# A nanobody against the molybdopterin synthase sulfur carrier subunit

## The starting interface

The starting design was a nanobody (VHH) modelled against the molybdopterin synthase sulfur carrier subunit from Heyndrickxia, which it held mainly through CDR2 and CDR3. All structures and binding outcomes described here came from a model, and none was measured.

Target sequence: MIKVMLFAQLREQVGEAEIKIDAFEGSVKDLLDYLLEKYSLLNIENLMIAVNEEFSPTDTVLQKGDVVALIPPVSGG

Starting nanobody: QVQLVESGGGLVQAGGSLRLSCAASGRINSDDTMGWFRQAPGKEREIVGAISLGLGFKYYADSVRGRVTISRDYAQNTVYLQMNSLKPEDTAVYYCAAGVILTYEELLRESGWDYWGQGTQVTVSS

This is the structural model for those sequences.
């Protein structure tokens, strides 16, 4: 199982602050593709990603028990 | 608008430890990331580690992973870099940086950061 934490517009689009996915295999990029299809997400490019509270590239391979945070751009302004 | 002041540098023997501090003043908030870069003689600045001020997510470069810890004092906008098991190759000027970092690539590059301190020298003797 992996846990996906959703922020800002992603939280709004999905309607939940977190998702649990059983038996996921793949990278963060694969996870994003899965979520895009399942939730019909928009404008998910340019996300900042954290895996287990550490900023990570999208090609990071996910392991059982990982917590993935998906952080859309937040402009101060 | 943001001023950064580093402290804690010095001379240390290999295997030793140092704690660097970076105090931030001015307009800094939860949208900002603070971090540490270092520059050895004749080399480009490279990231050492970072921490987002809002969410507390961190980053460590592979060259220091397992030997450094980045932390913050929320009350004073101060970020610390605890360096352990220091090696002669860790000798460099260490710079504190701050900015609004929107992508992983911006995090890694000097040009992604808006504000810089004056630097503090760390020298690790063999």
């Amino acid at each position: 199982m992996i846990k996906v934490m959703l922020f800002a517009q992603l939280r709004e689009q999905v309607g939940e602050a977190e998702i649990k996915i059983d038996a996921f295999e793949g990278s963060v990029k694969d996870l994003l593709d899965y979520l895009l299809e399942k939730y019909s997400l928009l404008n998910i490019e340019n996300l900042m990603i954290a895996v287990n509270e550490e900023f990570s590239p999208t090609d990071t391979v996910l392991q059982k028990g990982d917590v993935v945070a998906l952080i859309p751009p937040v402009s101060g302004g | 608008q943001v001023q950064l002041v580093e402290s804690g540098g010095g001379l240390v023997q290999a295997g030793g430890s140092l704690r660097l501090s970076c105090a931030a003043s001015g307009r800094i908030n939860s949208d900002d990331t603070m971090g540490w870069f270092r520059q050895a003689p004749g080399k480009e600045r490279e990231i050492v580690g970072a921490i987002s001020l809002g969410l507390g997510f961190k980053y460590y470069a592979d060259s220091v992973r397992g030997r450094v810890t980045i932390s913050r004092d929320y009350a004073q906008n101060t970020v610390y870099l605890q360096m352990n098991s220091l090696k002669p190759e860790d000798t460099a000027v260490y710079y504190c940086a701050a900015g609004v970092i929107l992508t992983y690539e911006e995090l890694l590059r000097e040009s992604g950061w808006d504000y810089w301190g004056q630097g503090t020298q760390v020298t690790v003797s063999s």

Residues are numbered sequentially along each chain, not by an antibody scheme. The binder's S52, F57, Y59, Y104 and L107 gathered around target F55, a loop residue. Binder L55 lay against target F7 and I71, and binder I101 against target M48. The backbone of binder K58 hydrogen-bonded to the backbone of target E53 and F55, while R65, in the nanobody framework, formed a salt bridge with target E54.

Each variant was made from, and compared with, the best design up to that point, called the working design.

## CDR3 and the target's F55–P57 stretch

The first variant was D31S+L55K+Y104T. Binder D31, in CDR1, had grazed target V74, L55 had covered target F7 and I71, and Y104 had rested along target F55, S56 and P57. The combination was predicted to be severely damaging, and no reliable pose emerged. A charge on a nonpolar patch and the loss of a large ring were both plausible causes.

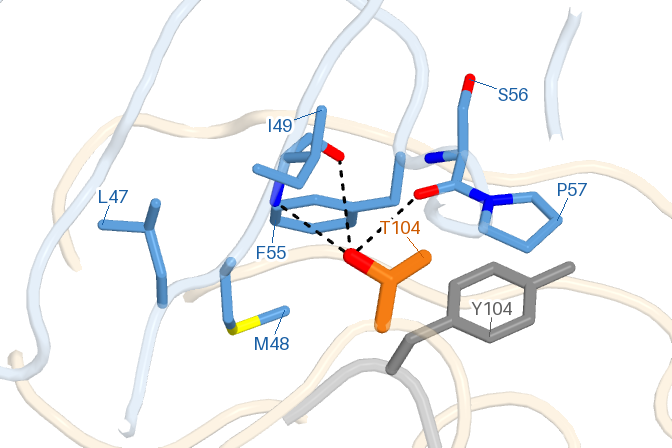
Y104T near target M48, F55, S56 and P57, with the old side chain in gray, the new one in orange and target residues in blue. Throughout, dashed lines are the polar contacts of just the one model drawn; the text goes by what most predictions agree on, which may be fewer bonds.

D31Q+I101L+Y104P+L107V altered the same contacts of D31 and Y104, along with those of I101 on target M48 and L107 on target F55. It scored far below the working design and could not be placed with confidence. Proline and valine offered less surface to target F55, and proline may have distorted CDR3, but the changes could not be judged separately.

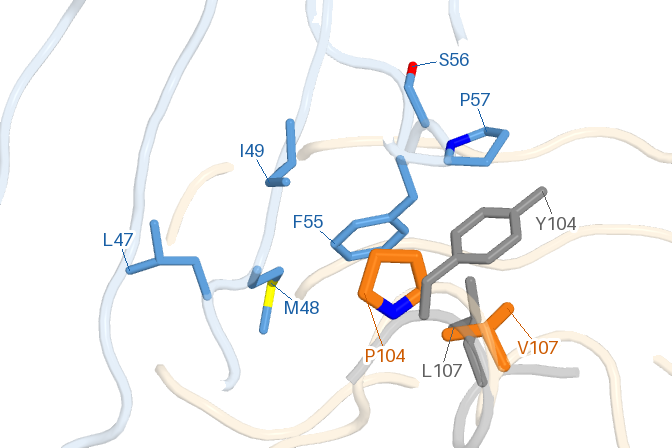
Y104P and L107V beside target M48, F55, S56 and P57.

Y104E, on its own, replaced the tyrosine lying along target F55 to P57. The predicted damage was large, again leaving no dependable pose. Glutamate probably could not stand in for a broad ring against phenylalanine and proline, and its charge may have been unwelcome near the target's acidic E53 and E54.

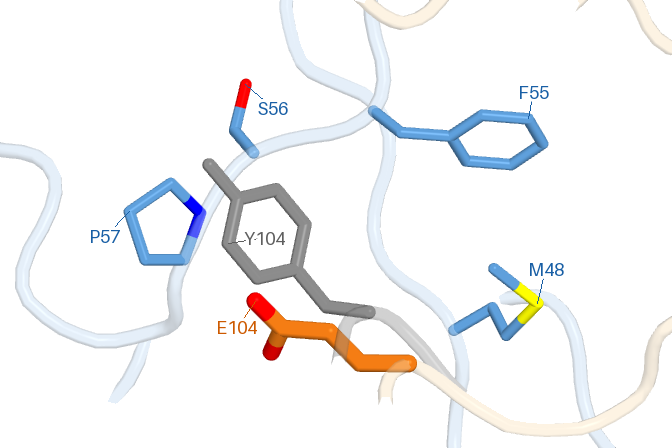
Y104E with target M48, F55, S56 and P57.

## CDR2 and the surface around target A50

S52L+F57I+I101E+Y104F involved both loops. Binder S52 and Y104 had touched target F55, I101 had touched target M48, and F57 had spanned target A50, E53, F55, A69 and I71. The variant scored far below the working design, with its placement unresolved. Crowding at 52 or a charge against methionine could have been responsible, so this said little about phenylalanine at 104.

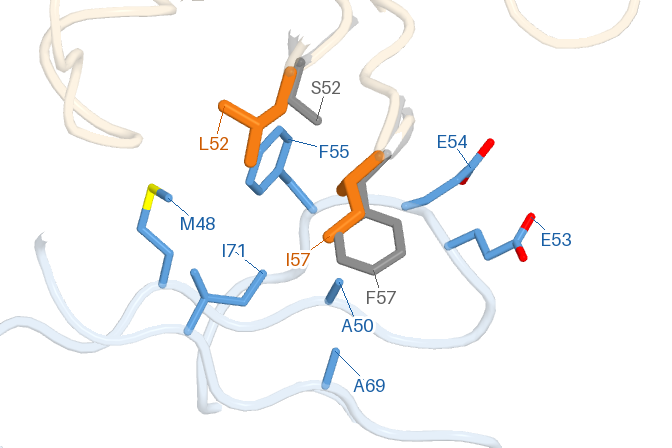
F57I and S52L among target M48, A50, E53, F55 and I71.

F57Y+K58R+I101K changed the ring over target A50, the residue whose backbone paired with target E53 and F55, and the isoleucine on target M48. Together they were predicted to be highly damaging, and the model settled on no clear complex. The first two were chemically modest, which cast suspicion on the lysine, although a hydroxyl at 57 might also have fitted poorly.

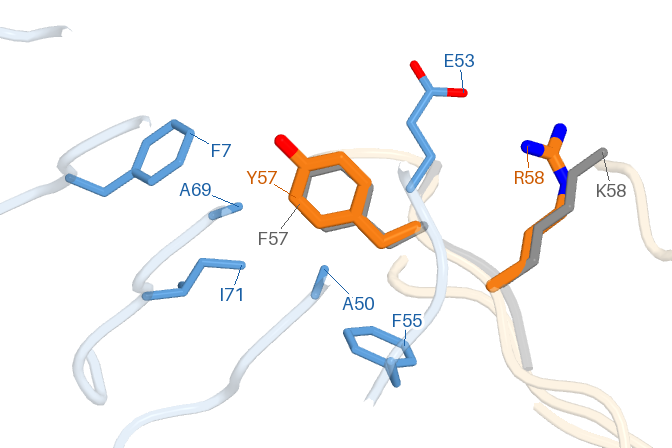
F57Y and K58R near target A50, E53, F55, A69 and I71.

In D31F+S52T+Y104I, the old residues were the aspartate at the edge of target V74 and the serine and tyrosine on target F55. This variant fell far below the working design and had no trustworthy pose. Isoleucine kept position 104 hydrophobic but lacked the flat face of a ring, one possible explanation among the three changes.

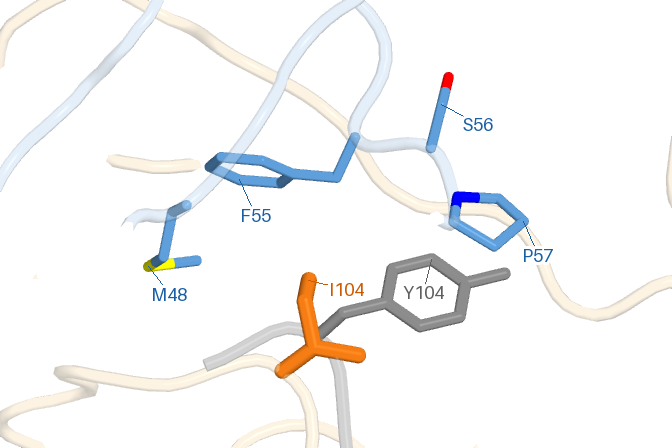
Y104I next to target M48, F55, S56 and P57.

F57K replaced only the phenylalanine that reached from target A50 and F55 to A69 and I71. It was predicted to be very damaging, with no convincing binding mode. Despite the nearby acidic target E53, this site appeared too nonpolar to accommodate a charged amine.

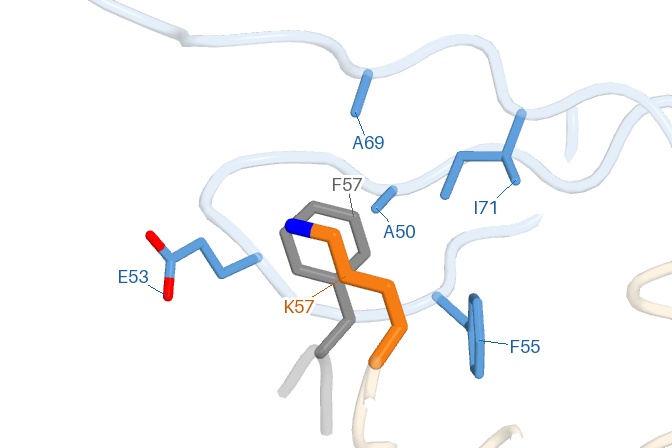
F57K against target A50, E53, F55, A69 and I71.

## The target's N46–M48 segment and the flanks of F55

T103I changed a CDR3 threonine that had only brushed target M48. It was predicted to be advantageous and became part of the working design. The isoleucine packed against target N46, suggesting that a larger nonpolar side chain could extend the interface where threonine had made little contact.

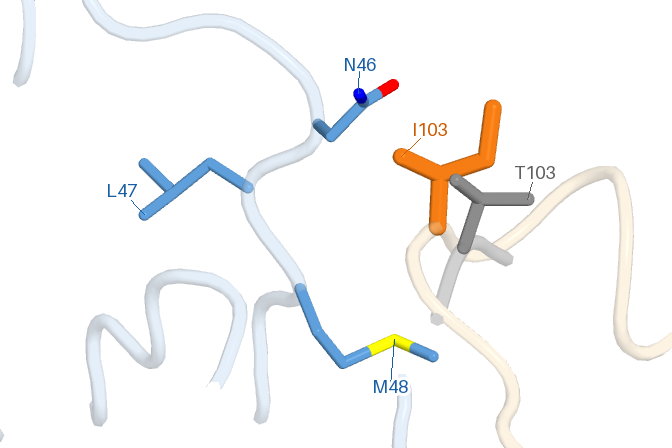
T103I beside target N46, L47 and M48.

F57I was then tried alone, exchanging the ring that covered target A50, E53, F55, A69 and I71. It scored below the working design and was not kept. Isoleucine held on to target A50 and F55 and met E54, but no longer reached E53, A69 or I71. Binder L55 also lost target F7. The smaller side chain seemed to cover this surface less completely.

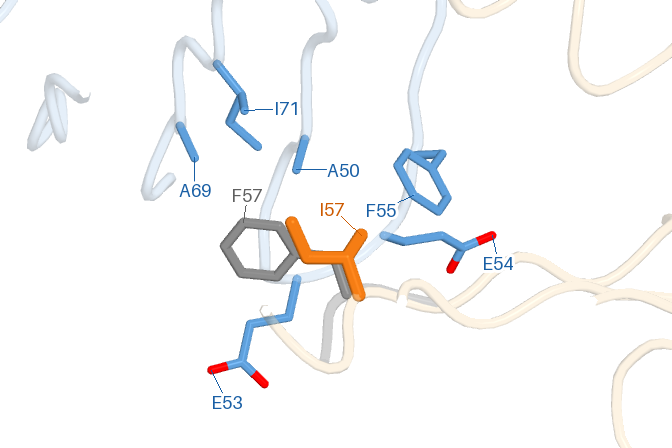
F57I with target A50, E53, E54, F55, A69 and I71.

T33V+L53W+K58T+I101F touched all three CDRs. Binder T33 and L53 had made no lasting contact, K58 had supplied the backbone pairing, and I101 had met target M48. The variant scored above the working design, and all four changes were carried forward.

Binder V33 joined the cluster on target F55, and F101 stretched from target M48 to I71, P72 and P73. Binder I103 gained target L47, T58 kept the backbone bonds, and W53 stayed off the target. The added nonpolar packing was a likely source of the gain, though no single change could be credited.

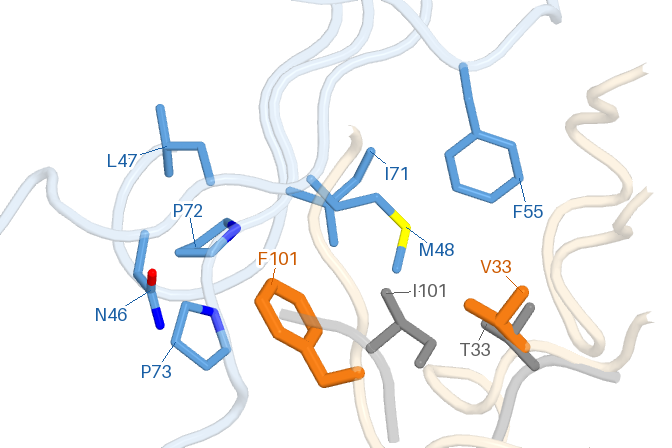
I101F and T33V with target M48, F55, I71, P72 and P73.

Y104Q put a neutral amide in place of the tyrosine on target F55, S56 and P57. The model predicted it to be strongly damaging. Glutamine hydrogen-bonded to the backbone of target I49 and S56, but the ring's packing was gone, and binder F101 lost target M48, I71 and P72. The new bonds apparently could not replace a ring that may also have held the rest of CDR3 in position.

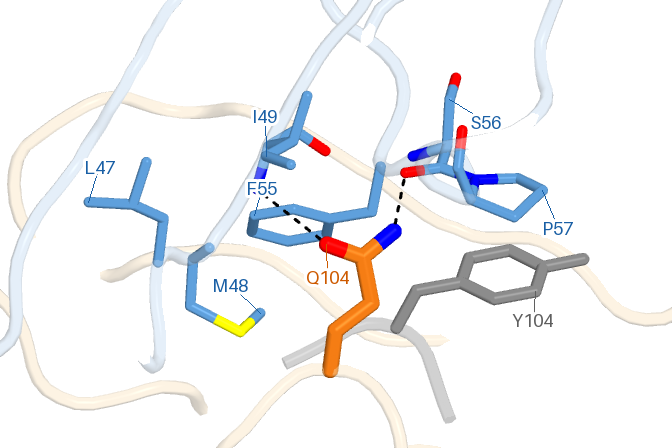
Y104Q near target I49, F55, S56 and P57.

## The CDR2 contacts and the target's P72–V74 tail

D32Y+F57I+L108R combined changes at two binder positions without steady target contact, 32 and 108, with replacement of the ring over target A50 and I71. The set was predicted to be advantageous and was adopted into the working design.

Binder I57 again packed on target A50, E54 and F55, while Y32 and R108 made no stable contact. Binder D31 gained a hydrogen bond to the backbone of target V74, and F101 lost target I71. The contacts did not fully explain the result. Because F57I alone had scored lower in an earlier background, the gain may have come from its companions, perhaps through a shift in CDR1, or from its new surroundings.

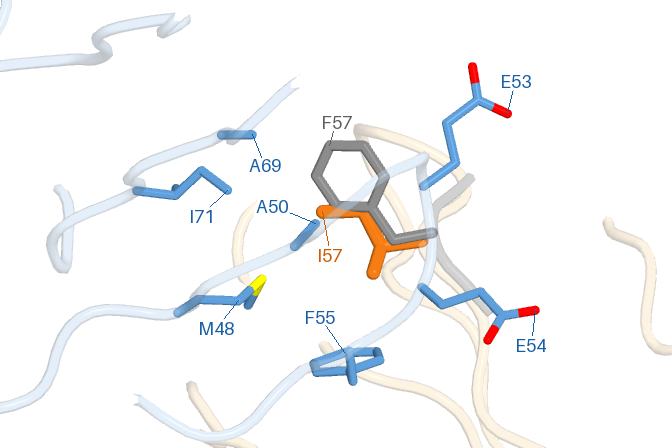
F57I among target M48, A50, E54, F55 and I71.

L55F+T58S+F101W+I103L kept the general character of each side chain. Binder L55 had been on target F7 and I71, T58 in the backbone pairing, F101 on target M48, P72 and P73, and I103 on target L47. The changes were predicted to be tolerated, scoring about level with the working design, which stayed as it was.

The new residues at 55 and 58 preserved the old contacts. Binder W101 added target I71 and a hydrogen bond to the backbone of target N46, while L103 moved to target N46 and M48. Binder S52 and I57 also reached target M48, but D31 let go of target V74. These gains and losses may have cancelled.

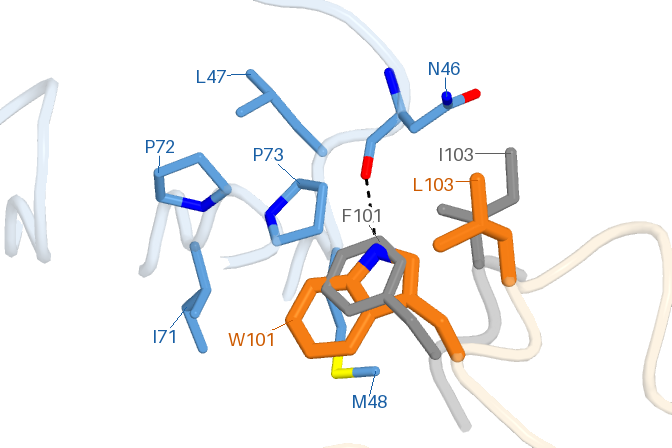
F101W and I103L with target N46, L47, M48, I71, P72 and P73.

D31A shortened the binder aspartate that packed on target V74 and hydrogen-bonded to its backbone. It scored below the working design. Alanine barely reached the valine and had no polar side chain to offer, which suggested that this peripheral contact was useful.

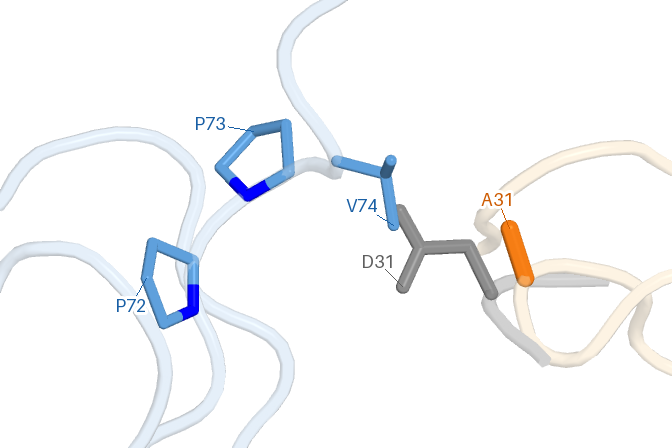
D31A beside target P72, P73 and V74.

D31E+I57A+T58N+F101Y altered the bond to target V74, the packing on target A50, E54 and F55, the backbone-pairing residue, and the ring on target M48, P72 and P73. It was predicted to be damaging.

Binder Y101 added packing on target I71 and hydrogen bonds to the backbone of target M48 and I71, and N58 maintained the pairing. However, E31 touched target V74 without the hydrogen bond, A57 met only target E53 and F55, and binder L55 lost target F7. Those losses probably outweighed anything the tyrosine contributed.

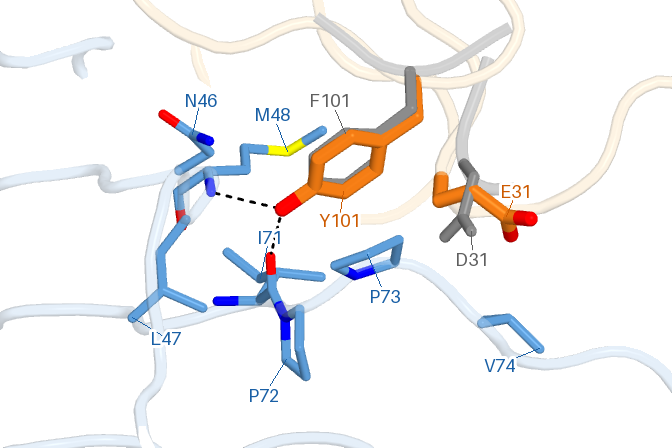
F101Y and D31E near target M48, I71, P72, P73 and V74.

In S52E+I57L+I103V+L107Y, binder S52 had lightly touched target M48 and F55, I57 had sat on target A50, E54 and F55, I103 on target L47, and L107 on target F55. The variant scored far below the working design, and no pose could be trusted. A charge at 52 or extra bulk at 107 might have disrupted the cluster around target F55.

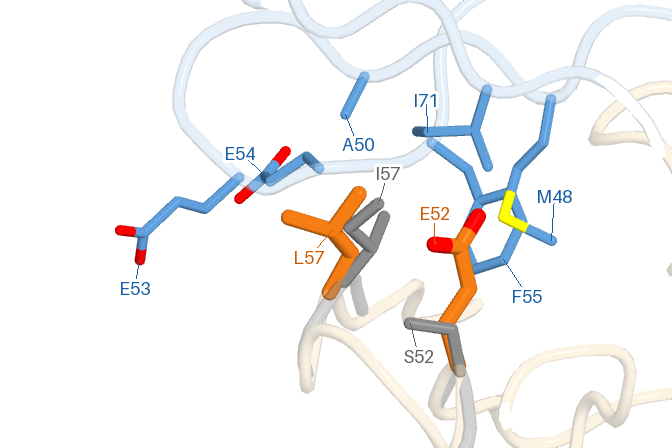
I57L and S52E, laid onto the earlier design's pose, with target M48, A50, E54 and F55.

D31V+G56Y+T58N changed the aspartate bonded to target V74, a glycine just touching target E53, and the threonine paired with the target backbone. Its predicted effect was heavily damaging. Binder V31 lost steady contact, Y56 still only skimmed target E53, and N58 kept the pairing. Binder Y32 picked up target V74, and F101 picked up target L47. The lost bond at 31 may have contributed, and replacing glycine may have strained the CDR2 turn, but the contacts alone did not account for so large a drop.

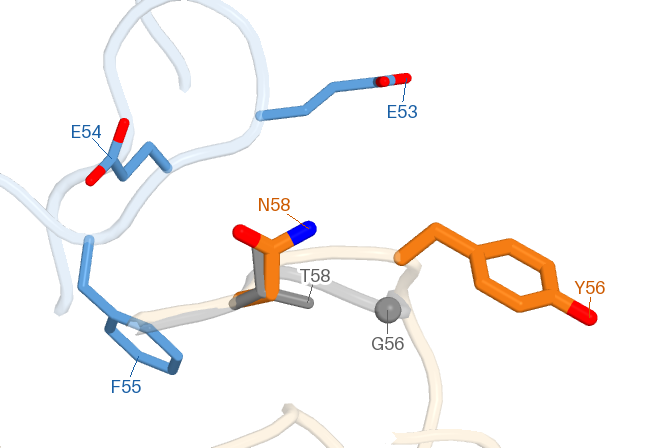
T58N and G56Y alongside target E53, E54 and F55.

## The resulting complex

The best design overall carried D32Y+T33V+L53W+F57I+K58T+I101F+T103I+L108R. It scored far above the starting nanobody, and its interface was predicted with confidence.

Final nanobody: QVQLVESGGGLVQAGGSLRLSCAASGRINSDYVMGWFRQAPGKEREIVGAISWGLGITYYADSVRGRVTISRDYAQNTVYLQMNSLKPEDTAVYYCAAGVFLIYEELRRESGWDYWGQGTQVTVSS

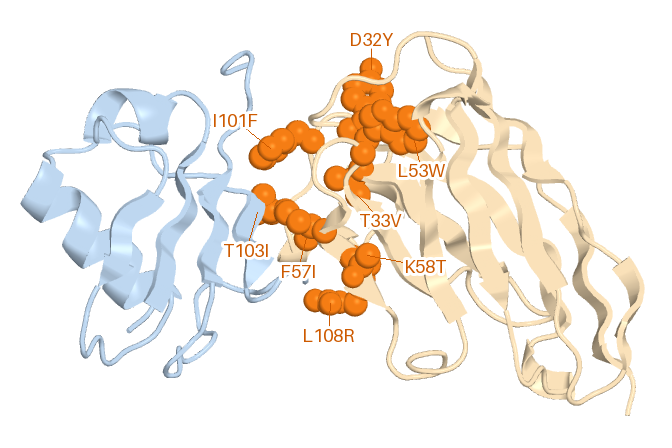
The whole final complex, with the target in pale blue, the binder in pale orange and side chains that differ from the start as orange spheres.

## What the target wants from a binder

The predictions favored a largely nonpolar cluster around target F55, supplied by binder V33, I57, Y59, Y104 and L107. Tyrosine was the preferred residue at 104: every variant that replaced it scored far lower, although only glutamate and glutamine were tested alone. Position 57 suited a sizeable hydrophobic side chain, with phenylalanine ahead of isoleucine in the only direct comparison.

The neighboring surface also favored nonpolar partners. These were leucine or possibly phenylalanine at binder 55 for target F7 and I71, an aromatic ring at 101 for target M48, P72 and P73, and isoleucine or possibly leucine at 103 for target N46 to M48.

The polar contacts retained were binder D31 to the backbone of target V74, binder R65 to target E54, and the backbone pairing at binder 58, which persisted with several different side chains. Position 65 was never varied.

The predictions argued against charges at binder 57 and 104, and against trading ring packing at 104 for hydrogen bonds. With less certainty, since these changes came only in combinations, they also disfavored charges at 52, 55 and 101, and added bulk at 52 or 56.